User: A lone cysteine sits among the hydrophobic and acidic side chains of this site. The target is a co-chaperone DjlA N-terminal domain-containing protein from a Cellvibrionales bacterium, and the design is a 72-residue minibinder.

Target: MFDKLAQLFSATKTPTETDEKKLSQLAATALLIELCRADNNVDEVEIAEVISIAQSTFGLSEQEAQVLLKEAEQKNNEATSLFEFTEIINSQFDKAAKYQLIKNIWQVAYADKKIDQHEDHLIRKVADLIYVGHGDFIRAKHEILAEQE

Starting binder: SSAAEKAIKIILAVAALLAPVLFRKFRRKGKNKKDRRKMIKAFFKIMDSFVKEFIKEIRKEEKKKEKKKKSS

Here is the predicted structure of the unmutated complex.
Amino acid sequence: MFDKLAQLFSATKTPTETDEKKLSQLAATALLIELCRADNNVDEVEIAEVISIAQSTFGLSEQEAQVLLKEAEQKNNEATSLFEFTEIINSQFDKAAKYQLIKNIWQVAYADKKIDQHEDHLIRKVADLIYVGHGDFIRAKHEILAEQE
Amino acid sequence: SSAAEKAIKIILAVAALLAPVLFRKFRRKGKNKKDRRKMIKAFFKIMDSFVKEFIKEIRKEEKKKEKKKKSS
Repeated sequence: MFDKLAQLFSATKTPTETDEKKLSQLAATALLIELCRADNNVDEVEIAEVISIAQSTFGLSEQEAQVLLKEAEQKNNEATSLFEFTEIINSQFDKAAKYQLIKNIWQVAYADKKIDQHEDHLIRKVADLIYVGHGDFIRAKHEILAEQE
Repeated sequence: SSAAEKAIKIILAVAALLAPVLFRKFRRKGKNKKDRRKMIKAFFKIMDSFVKEFIKEIRKEEKKKEKKKKSS
């Protein structure tokens, strides 16, 4: 994952504000594709749909979409540690940003209008790792449920 | 490391924290294409919002550096 992202970043010789935004959008798309590939129930048609949605959402060029498609055909063997990512969040986000992040995780979880106990437990684990208190965790959940009625 | 590398690491961290929830839903909802599309769209909208916010922070850091060069 990181090697491929570094390769995309290196293709932008003199990074500009637009290049940094594009690289971040490509990185997010590539990560989602890898998550889709880890699920043996996701086929190539569904991966193509993910890329199509990314193109419409981020305004990706056809060349950029082809890079993502080629990445989707390869397996990534690198281990990813949740702890490494939570350390980045803890060092870079203030309390308000962490609260908004927890709200966004609830927003993804509630996108199909359903939350089960396993999803609740996963979000609680993330909240604990980034030191979002129980009160803020509950408030964020209820705000998202109310907003998406 | 540069501001751009920092922004990329932050975006990857946000995506990685969203991933367990999205992955759990994909495994449970495997064949329901309508629900998958909703979650994929929600994920990308959230990521786009974070990208825009971090571009703002990079612009702030660049302005602070320019101000220090003028005032120092």

Model: Every structure here is modelled, and every verdict on binding is predicted from that model rather than measured. Mutated residues belong to the binder, and the residues they touch belong to the target. Each round is compared with the parent sequence, the best design so far.

User: Round one is Ile58Arg, in helix 2, where the isoleucine just grazes target Glu20. Would dropping it mean missing a better binder?

Model: No, it is predicted to bind about the same. Arg58 forms a salt bridge with Glu20, but water may compete for that pair, leaving little net gain. The parent sequence stays.

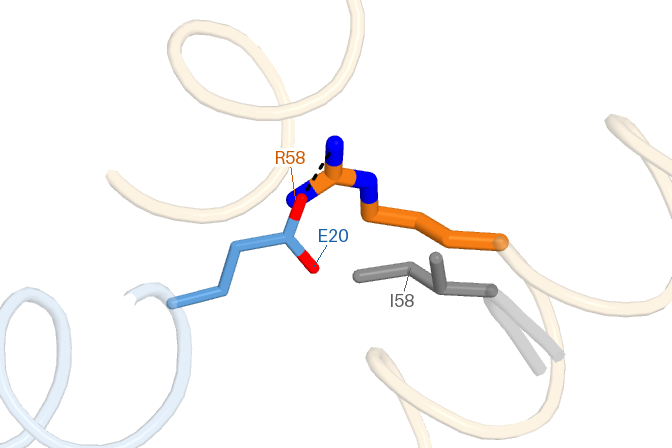
Ile58Arg beside target Glu20, with the old side chain gray, the new one orange and target residues blue. Throughout, dashed lines are the polar contacts of just the one model drawn; a bond that most other predictions lack is treated as absent in the text.

User: Next come Lys25Asn and Ile46Leu. Lys25, in helix 1, forms salt bridges with target Asp112 and Glu119 and hydrogen bonds to the backbone of Ala109 and Lys114. Ile46, in helix 2, rests on Asn104 and Gln107. Keep, cut, or indifferent?

Model: Cut; predicted binding worsens, and no reliable bound structure emerges. Asparagine probably lacks the reach and charge for lysine's network, though the two mutations aren't separated.

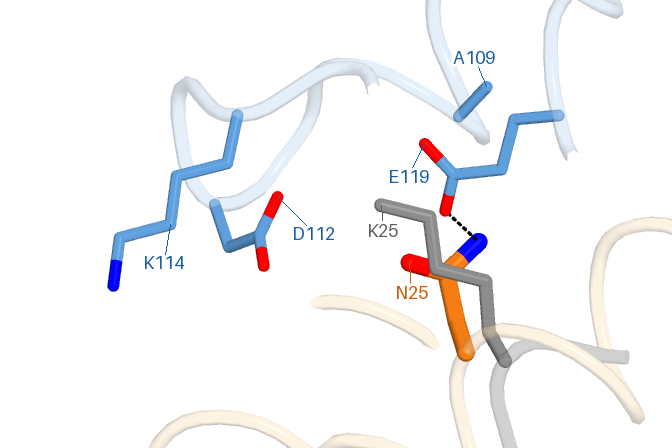
Lys25Asn with target Ala109, Asp112, Lys114 and Glu119.

User: Met47, in helix 2, lies against target Ala28. Does binding get worse or better with Met47Tyr?

Model: Worse, most likely. The model can't place the binder with confidence. A rigid ring may not fit where flexible methionine meets the target helix.

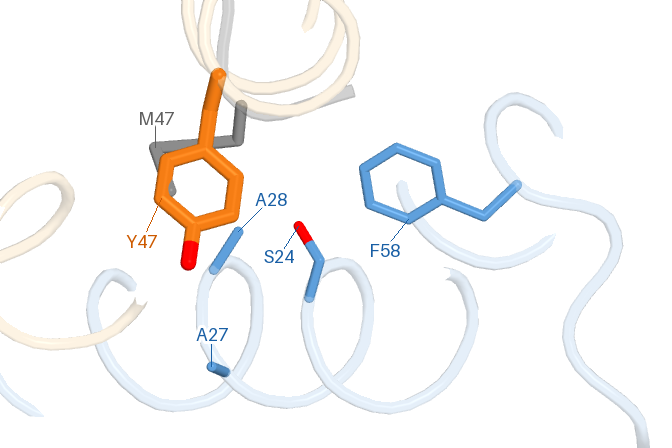
Met47Tyr with target Ser24, Ala27, Ala28 and Phe58.

User: In helix 1, Lys6 hydrogen-bonds to target Gln92, and Phe23 touches Leu35 and Asp39. Which way do Lys6Asp and Phe23Trp shift affinity?

Model: Neither way; predicted affinity is about unchanged. Asp6 has no stable partner, while Trp23 meets Cys36 and Val42 and hydrogen-bonds to Asp39. Gains and losses may cancel, and neither mutation is kept.

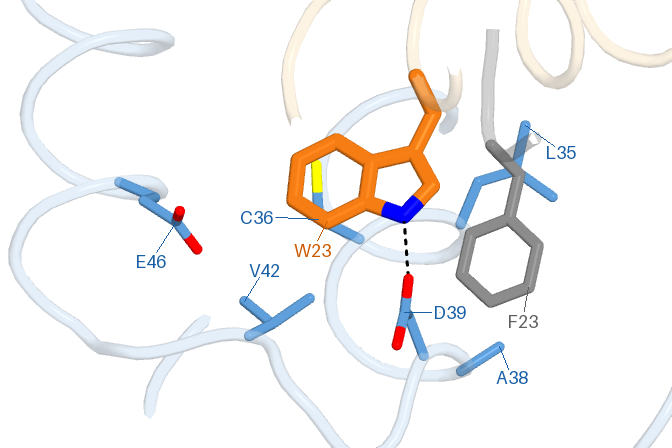
Phe23Trp with target Leu35, Cys36, Asp39 and Val42.

User: Ala13, in helix 1, nestles against target Phe85, Ile88 and Ile89. Would Ala13Asn make a stronger or weaker binder?

Model: Far weaker, by prediction, with no trustworthy pose. Asparagine probably brings an unsatisfied polar group into a tight hydrophobic spot.

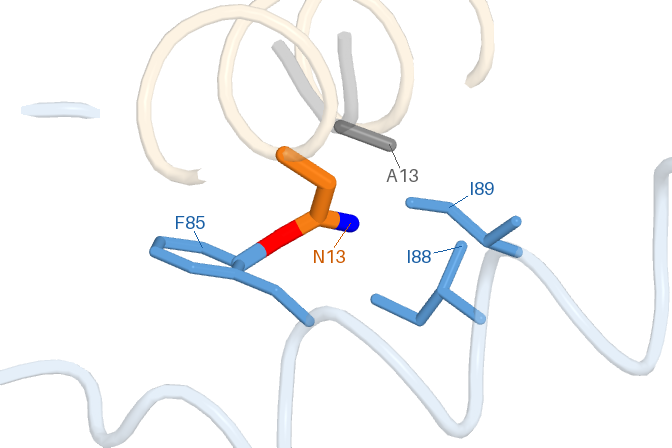
Ala13Asn with target Phe85, Ile88 and Ile89.

User: Ala13Phe faces those same residues. What's its effect on binding?

Model: Negative, and strongly so in the prediction. Again the pose is uncertain. Since polar and hydrophobic replacements both fare badly, the likely constraint is size.

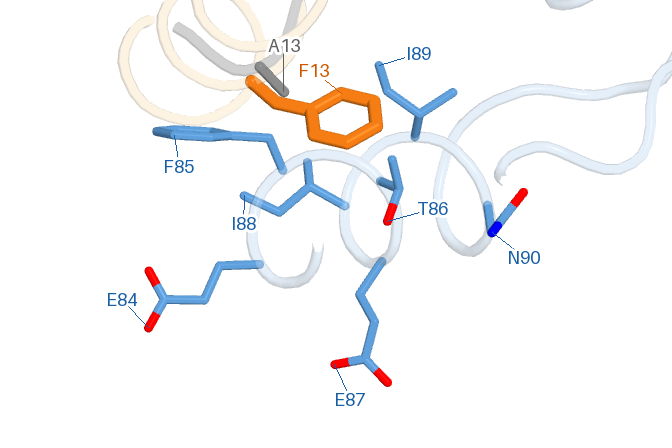
Ala13Phe laid onto the parent's pose, with target Phe85, Ile88 and Ile89.

User: Now Lys25Asp with Lys29Arg. Lys25 pairs with target Asp112 and Glu119, while Lys29, a turn along, has no lasting contact. Would I miss a better binder by skipping them?

Model: No, drop them; predicted binding declines, and the model finds no dependable pose. Aspartate would face acidic neighbours. Both variants lacking Lys25 suffer, which points to that lysine, although each carries another mutation.

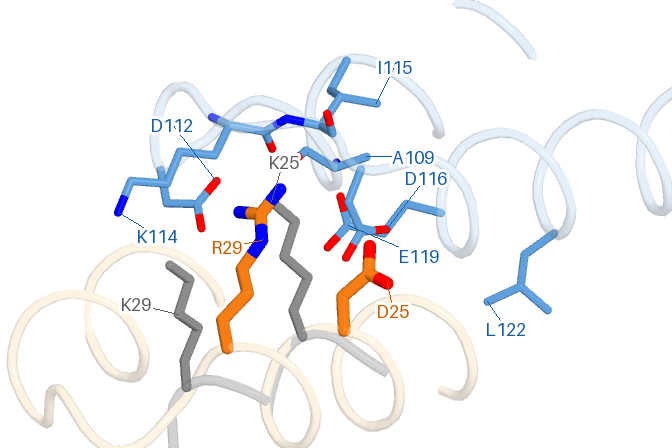
Lys25Asp and Lys29Arg laid onto the parent's pose, with target Asp112, Asp116 and Glu119.

User: Phe26, in helix 1, leans on the target's cysteine, Cys36. What's your call on Phe26Met?

Model: Keep; predicted binding improves, making this the parent sequence. Met26 only brushes Glu46 and Val50, so its own contacts don't explain the gain. A flexible side chain may let the binder settle differently, since contacts along helix 2 also shift.

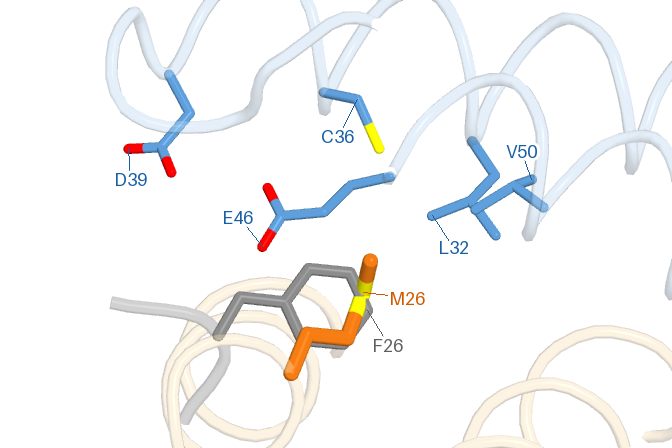
Phe26Met with target Cys36, Glu46 and Val50.

User: Leu17, in helix 1, contacts target Ile89 and Val126, and Arg59, in helix 2, forms a salt bridge with Glu20. Is binding worse or better with Leu17Glu plus Arg59Ser?

Model: Much worse, most likely, with no convincing complex. Burying a charge among hydrophobic residues is the probable cost, but losing the salt bridge could contribute.

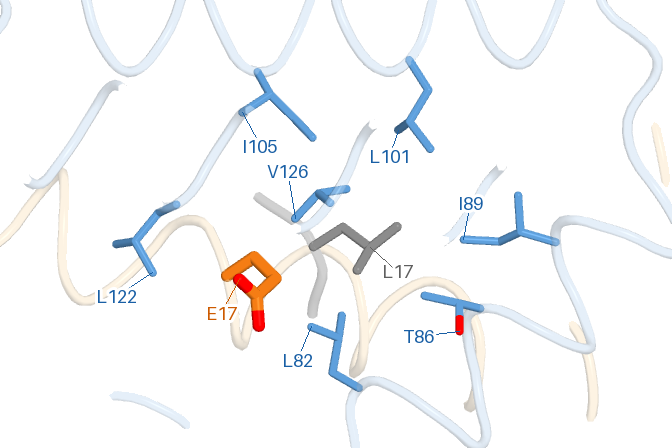
Leu17Glu with target Ile89, Ile105 and Val126.

User: Lys52, in helix 2, lies against target Lys21. Predict the direction in which Lys52Asp shifts affinity.

Model: Neither direction; affinity is likely unchanged. Asp52 does form a salt bridge with Lys21, but as at position 58, a new charge pair seems to add little. The parent sequence stands.

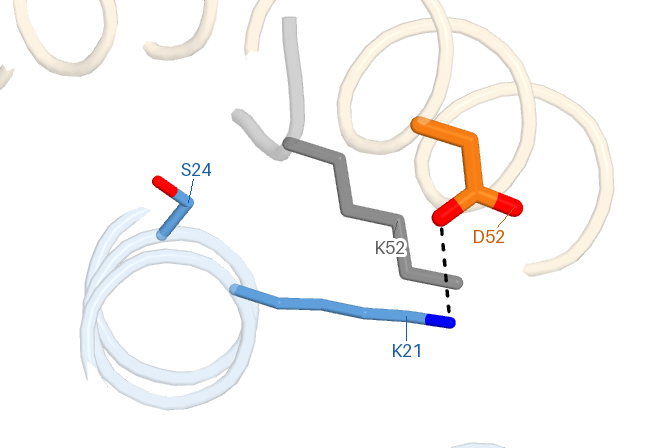
Lys52Asp with target Lys21 and Ser24.

User: Its neighbour Val51 touches target Phe9 and Ser24. Would you call Val51Ser stronger or weaker?

Model: Neither; predicted binding is comparable, and the mutation isn't kept. Ser51 retains Ser24 and loses Phe9, suggesting that this hydrophobic contact is dispensable.

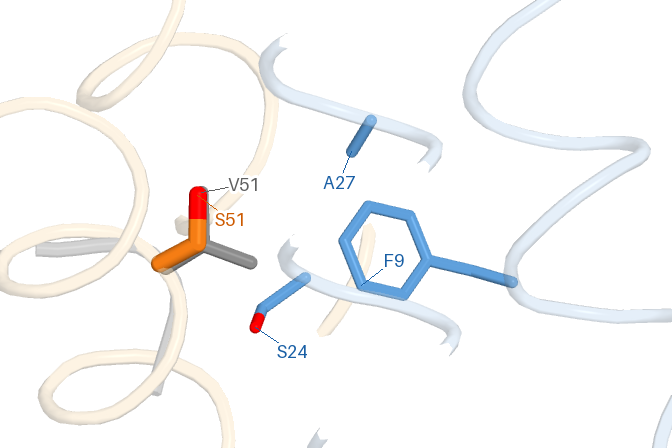
Val51Ser with target Phe9, Ser24 and Ala27.

User: Pro20, in helix 1, skims target Leu122, and Phe50, in helix 2, lightly touches Phe93 and Asn104. What's the effect of Pro20Ile with Phe50Trp?

Model: Positive, with a large predicted gain, so both enter the parent sequence. Ile20 rests on Leu82, while Trp50 sits against Phe93 and hydrogen-bonds to Asn104. Removing proline may steady the helix, and tryptophan offers a broader ring with a hydrogen-bond donor. Neither can take the credit alone.

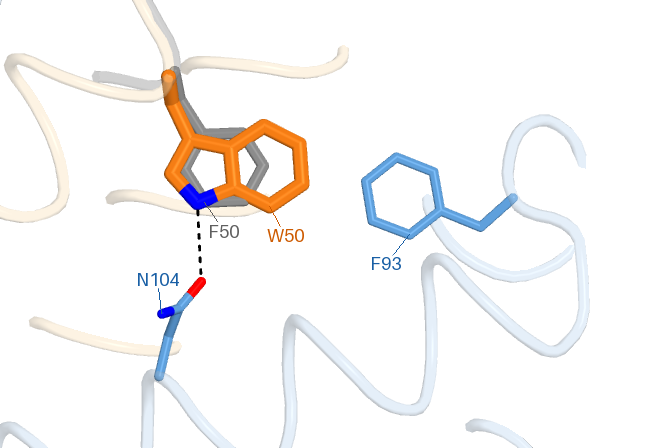
Phe50Trp with target Phe93 and Asn104.

User: In helix 1, Ile8 touches target Ala6 and Phe9, and Ala16 touches Leu35 and Phe85. Would leaving out Ile8Lys with Ala16Met cost me a better binder?

Model: No, expected binding is about the same, so the parent sequence holds. Lys8 lies along Phe9 and Ser10, and Met16 adds Phe2 to alanine's partners. Position 16 seems to have room that position 13 lacks.

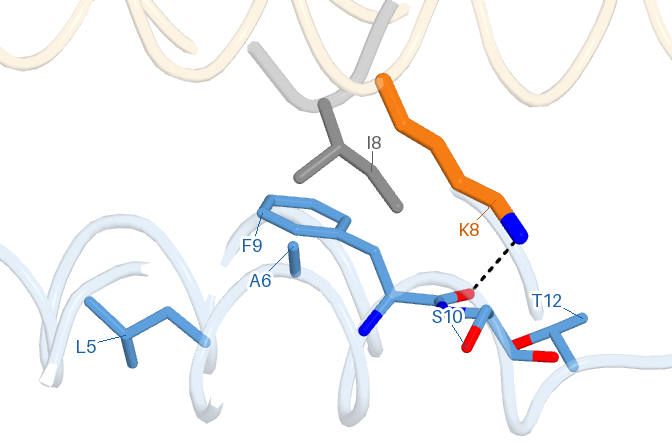
Ile8Lys with target Ala6, Phe9 and Ser10.

User: Arg28, in helix 1, forms salt bridges with target Asp116 and Glu119 and touches His118. Asp35, in helix 2, pairs with Lys114 but sits near like-charged Asp112. Arg28Asn with Asp35Tyr: keep, cut, or indifferent?

Model: Cut; modelled binding worsens. Asn28 holds no steady contact, and Tyr35 rests on Asp112. The lost salt bridges probably outweigh any relief from repulsion.

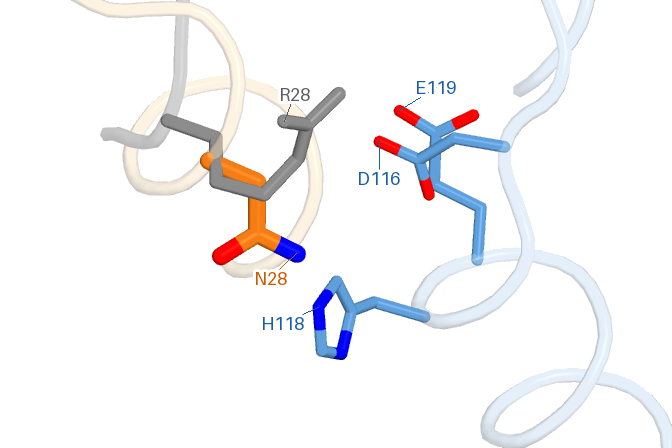
Arg28Asn with target Asp116, His118 and Glu119.

User: Arg28Tyr replaces that same arginine, together with Val51Ser, where valine touches target Ser24. Worse or better?

Model: Worse, most likely. Tyr28 finds no stable partner, and Ser51 hardly reaches Ser24. Val51Ser alone is neutral on an earlier parent sequence, so losing the arginine's charge pairs is the likelier cause.

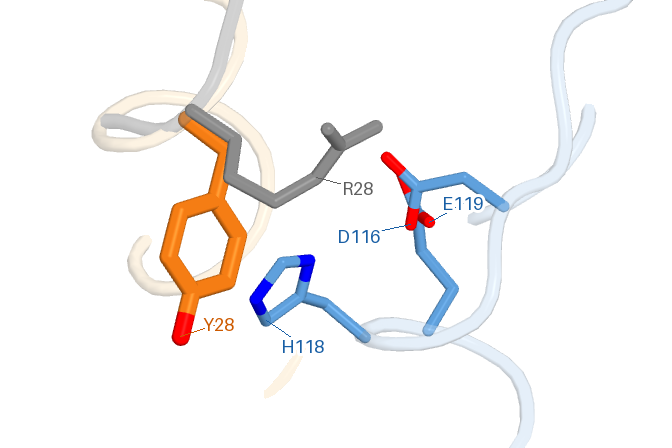
Arg28Tyr with target Asp116, His118 and Glu119.

User: Ile8 contacts target Ala6 and Phe9, and Ile55, in helix 2, contacts Glu20. Which way does affinity move with Ile8Val and Ile55Val?

Model: Neither way, by prediction, and they aren't carried forward. Val8 keeps Phe9, while Val55 just grazes Glu20. The trimmed carbons apparently contribute little.

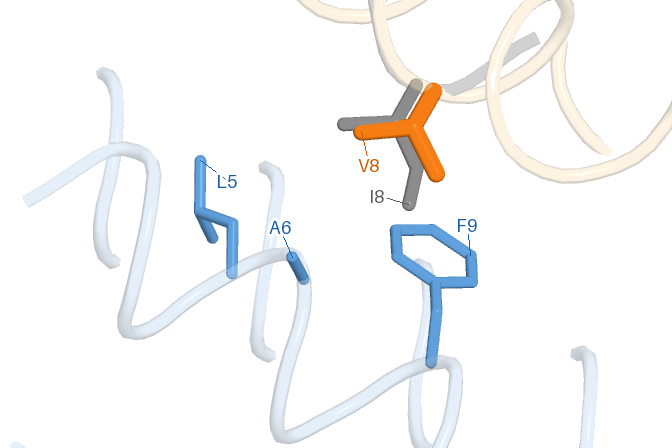
Ile8Val with target Leu5, Ala6 and Phe9.

User: Arg27, in helix 1, hydrogen-bonds to the backbone of target Asn41, touches Val42 and forms a salt bridge with Glu46. Is Arg27Pro a stronger or weaker binder?

Model: Weaker, in the prediction. Pro27 retains only a glancing contact with Glu46. It gives up arginine's polar interactions and may also distort the helix.

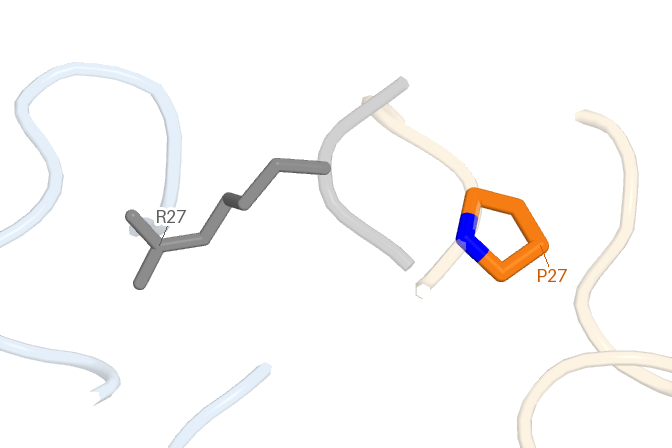
Arg27Pro, with the old binder laid onto the new pose and no target residue near enough to draw.

User: In helix 1, Leu12 touches target Phe2 and Leu31, and Phe23 now touches Leu32 and Cys36. What's the effect of Leu12Tyr with Phe23Val?

Model: Positive; predicted binding improves, and both join the parent sequence. Tyr12 keeps leucine's partners and adds Met1 and Phe85, while Val23 fits against Leu35 and Cys36. The ring may fill spare space while valine eases packing, but their contributions aren't separated.

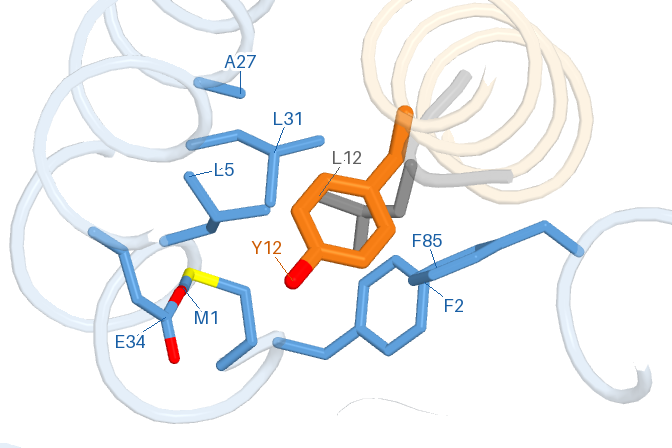
Leu12Tyr with target Met1, Phe2, Leu31 and Phe85.

User: Which design is best overall?

Model: The one carrying Leu12Tyr, Pro20Ile, Phe23Val, Phe26Met and Phe50Trp. It is predicted to bind far better than the start, with a confidently modelled interface.

Final binder: SSAAEKAIKIIYAVAALLAIVLVRKMRRKGKNKKDRRKMIKAFFKIMDSWVKEFIKEIRKEEKKKEKKKKSS

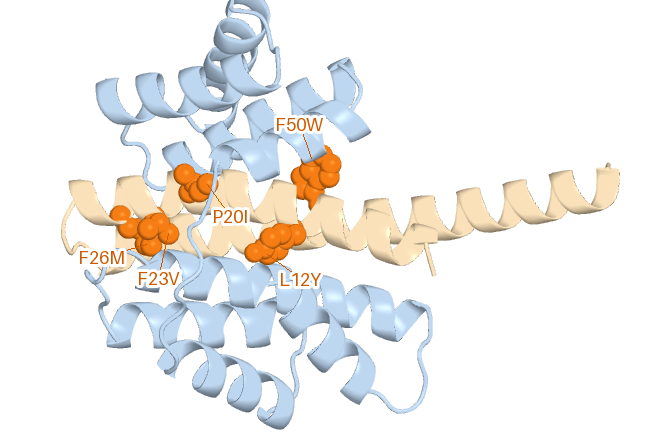
The final complex, with the target pale blue, the binder pale orange and side chains that differ from the start as orange spheres.

User: What does this target want from a binder?

Model: The predictions favor two helices with a closely fitted hydrophobic face. Binder position 13 should stay as small as alanine against target Phe85, Ile88 and Ile89. Leu17 probably needs to stay hydrophobic near target Val126, and methionine suits position 47 better than tyrosine. Binder Phe44 sits among target Leu32, Ile53 and Phe58, though no round tests it.

They also favor methionine at binder position 26, isoleucine at 20 together with tryptophan at 50, and tyrosine at 12 together with valine at 23. Beside that face, long positive side chains at 25 and 28 suit the target's acidic Asp112, Asp116 and Glu119.

Binder positions 8, 51 and 55 appear tolerant, and new salt bridges at 52 or 58 bring no clear predicted gain. The models argue against bulk at 13, a buried charge at 17, proline at 27 and removing the positive charges that face the acidic patch.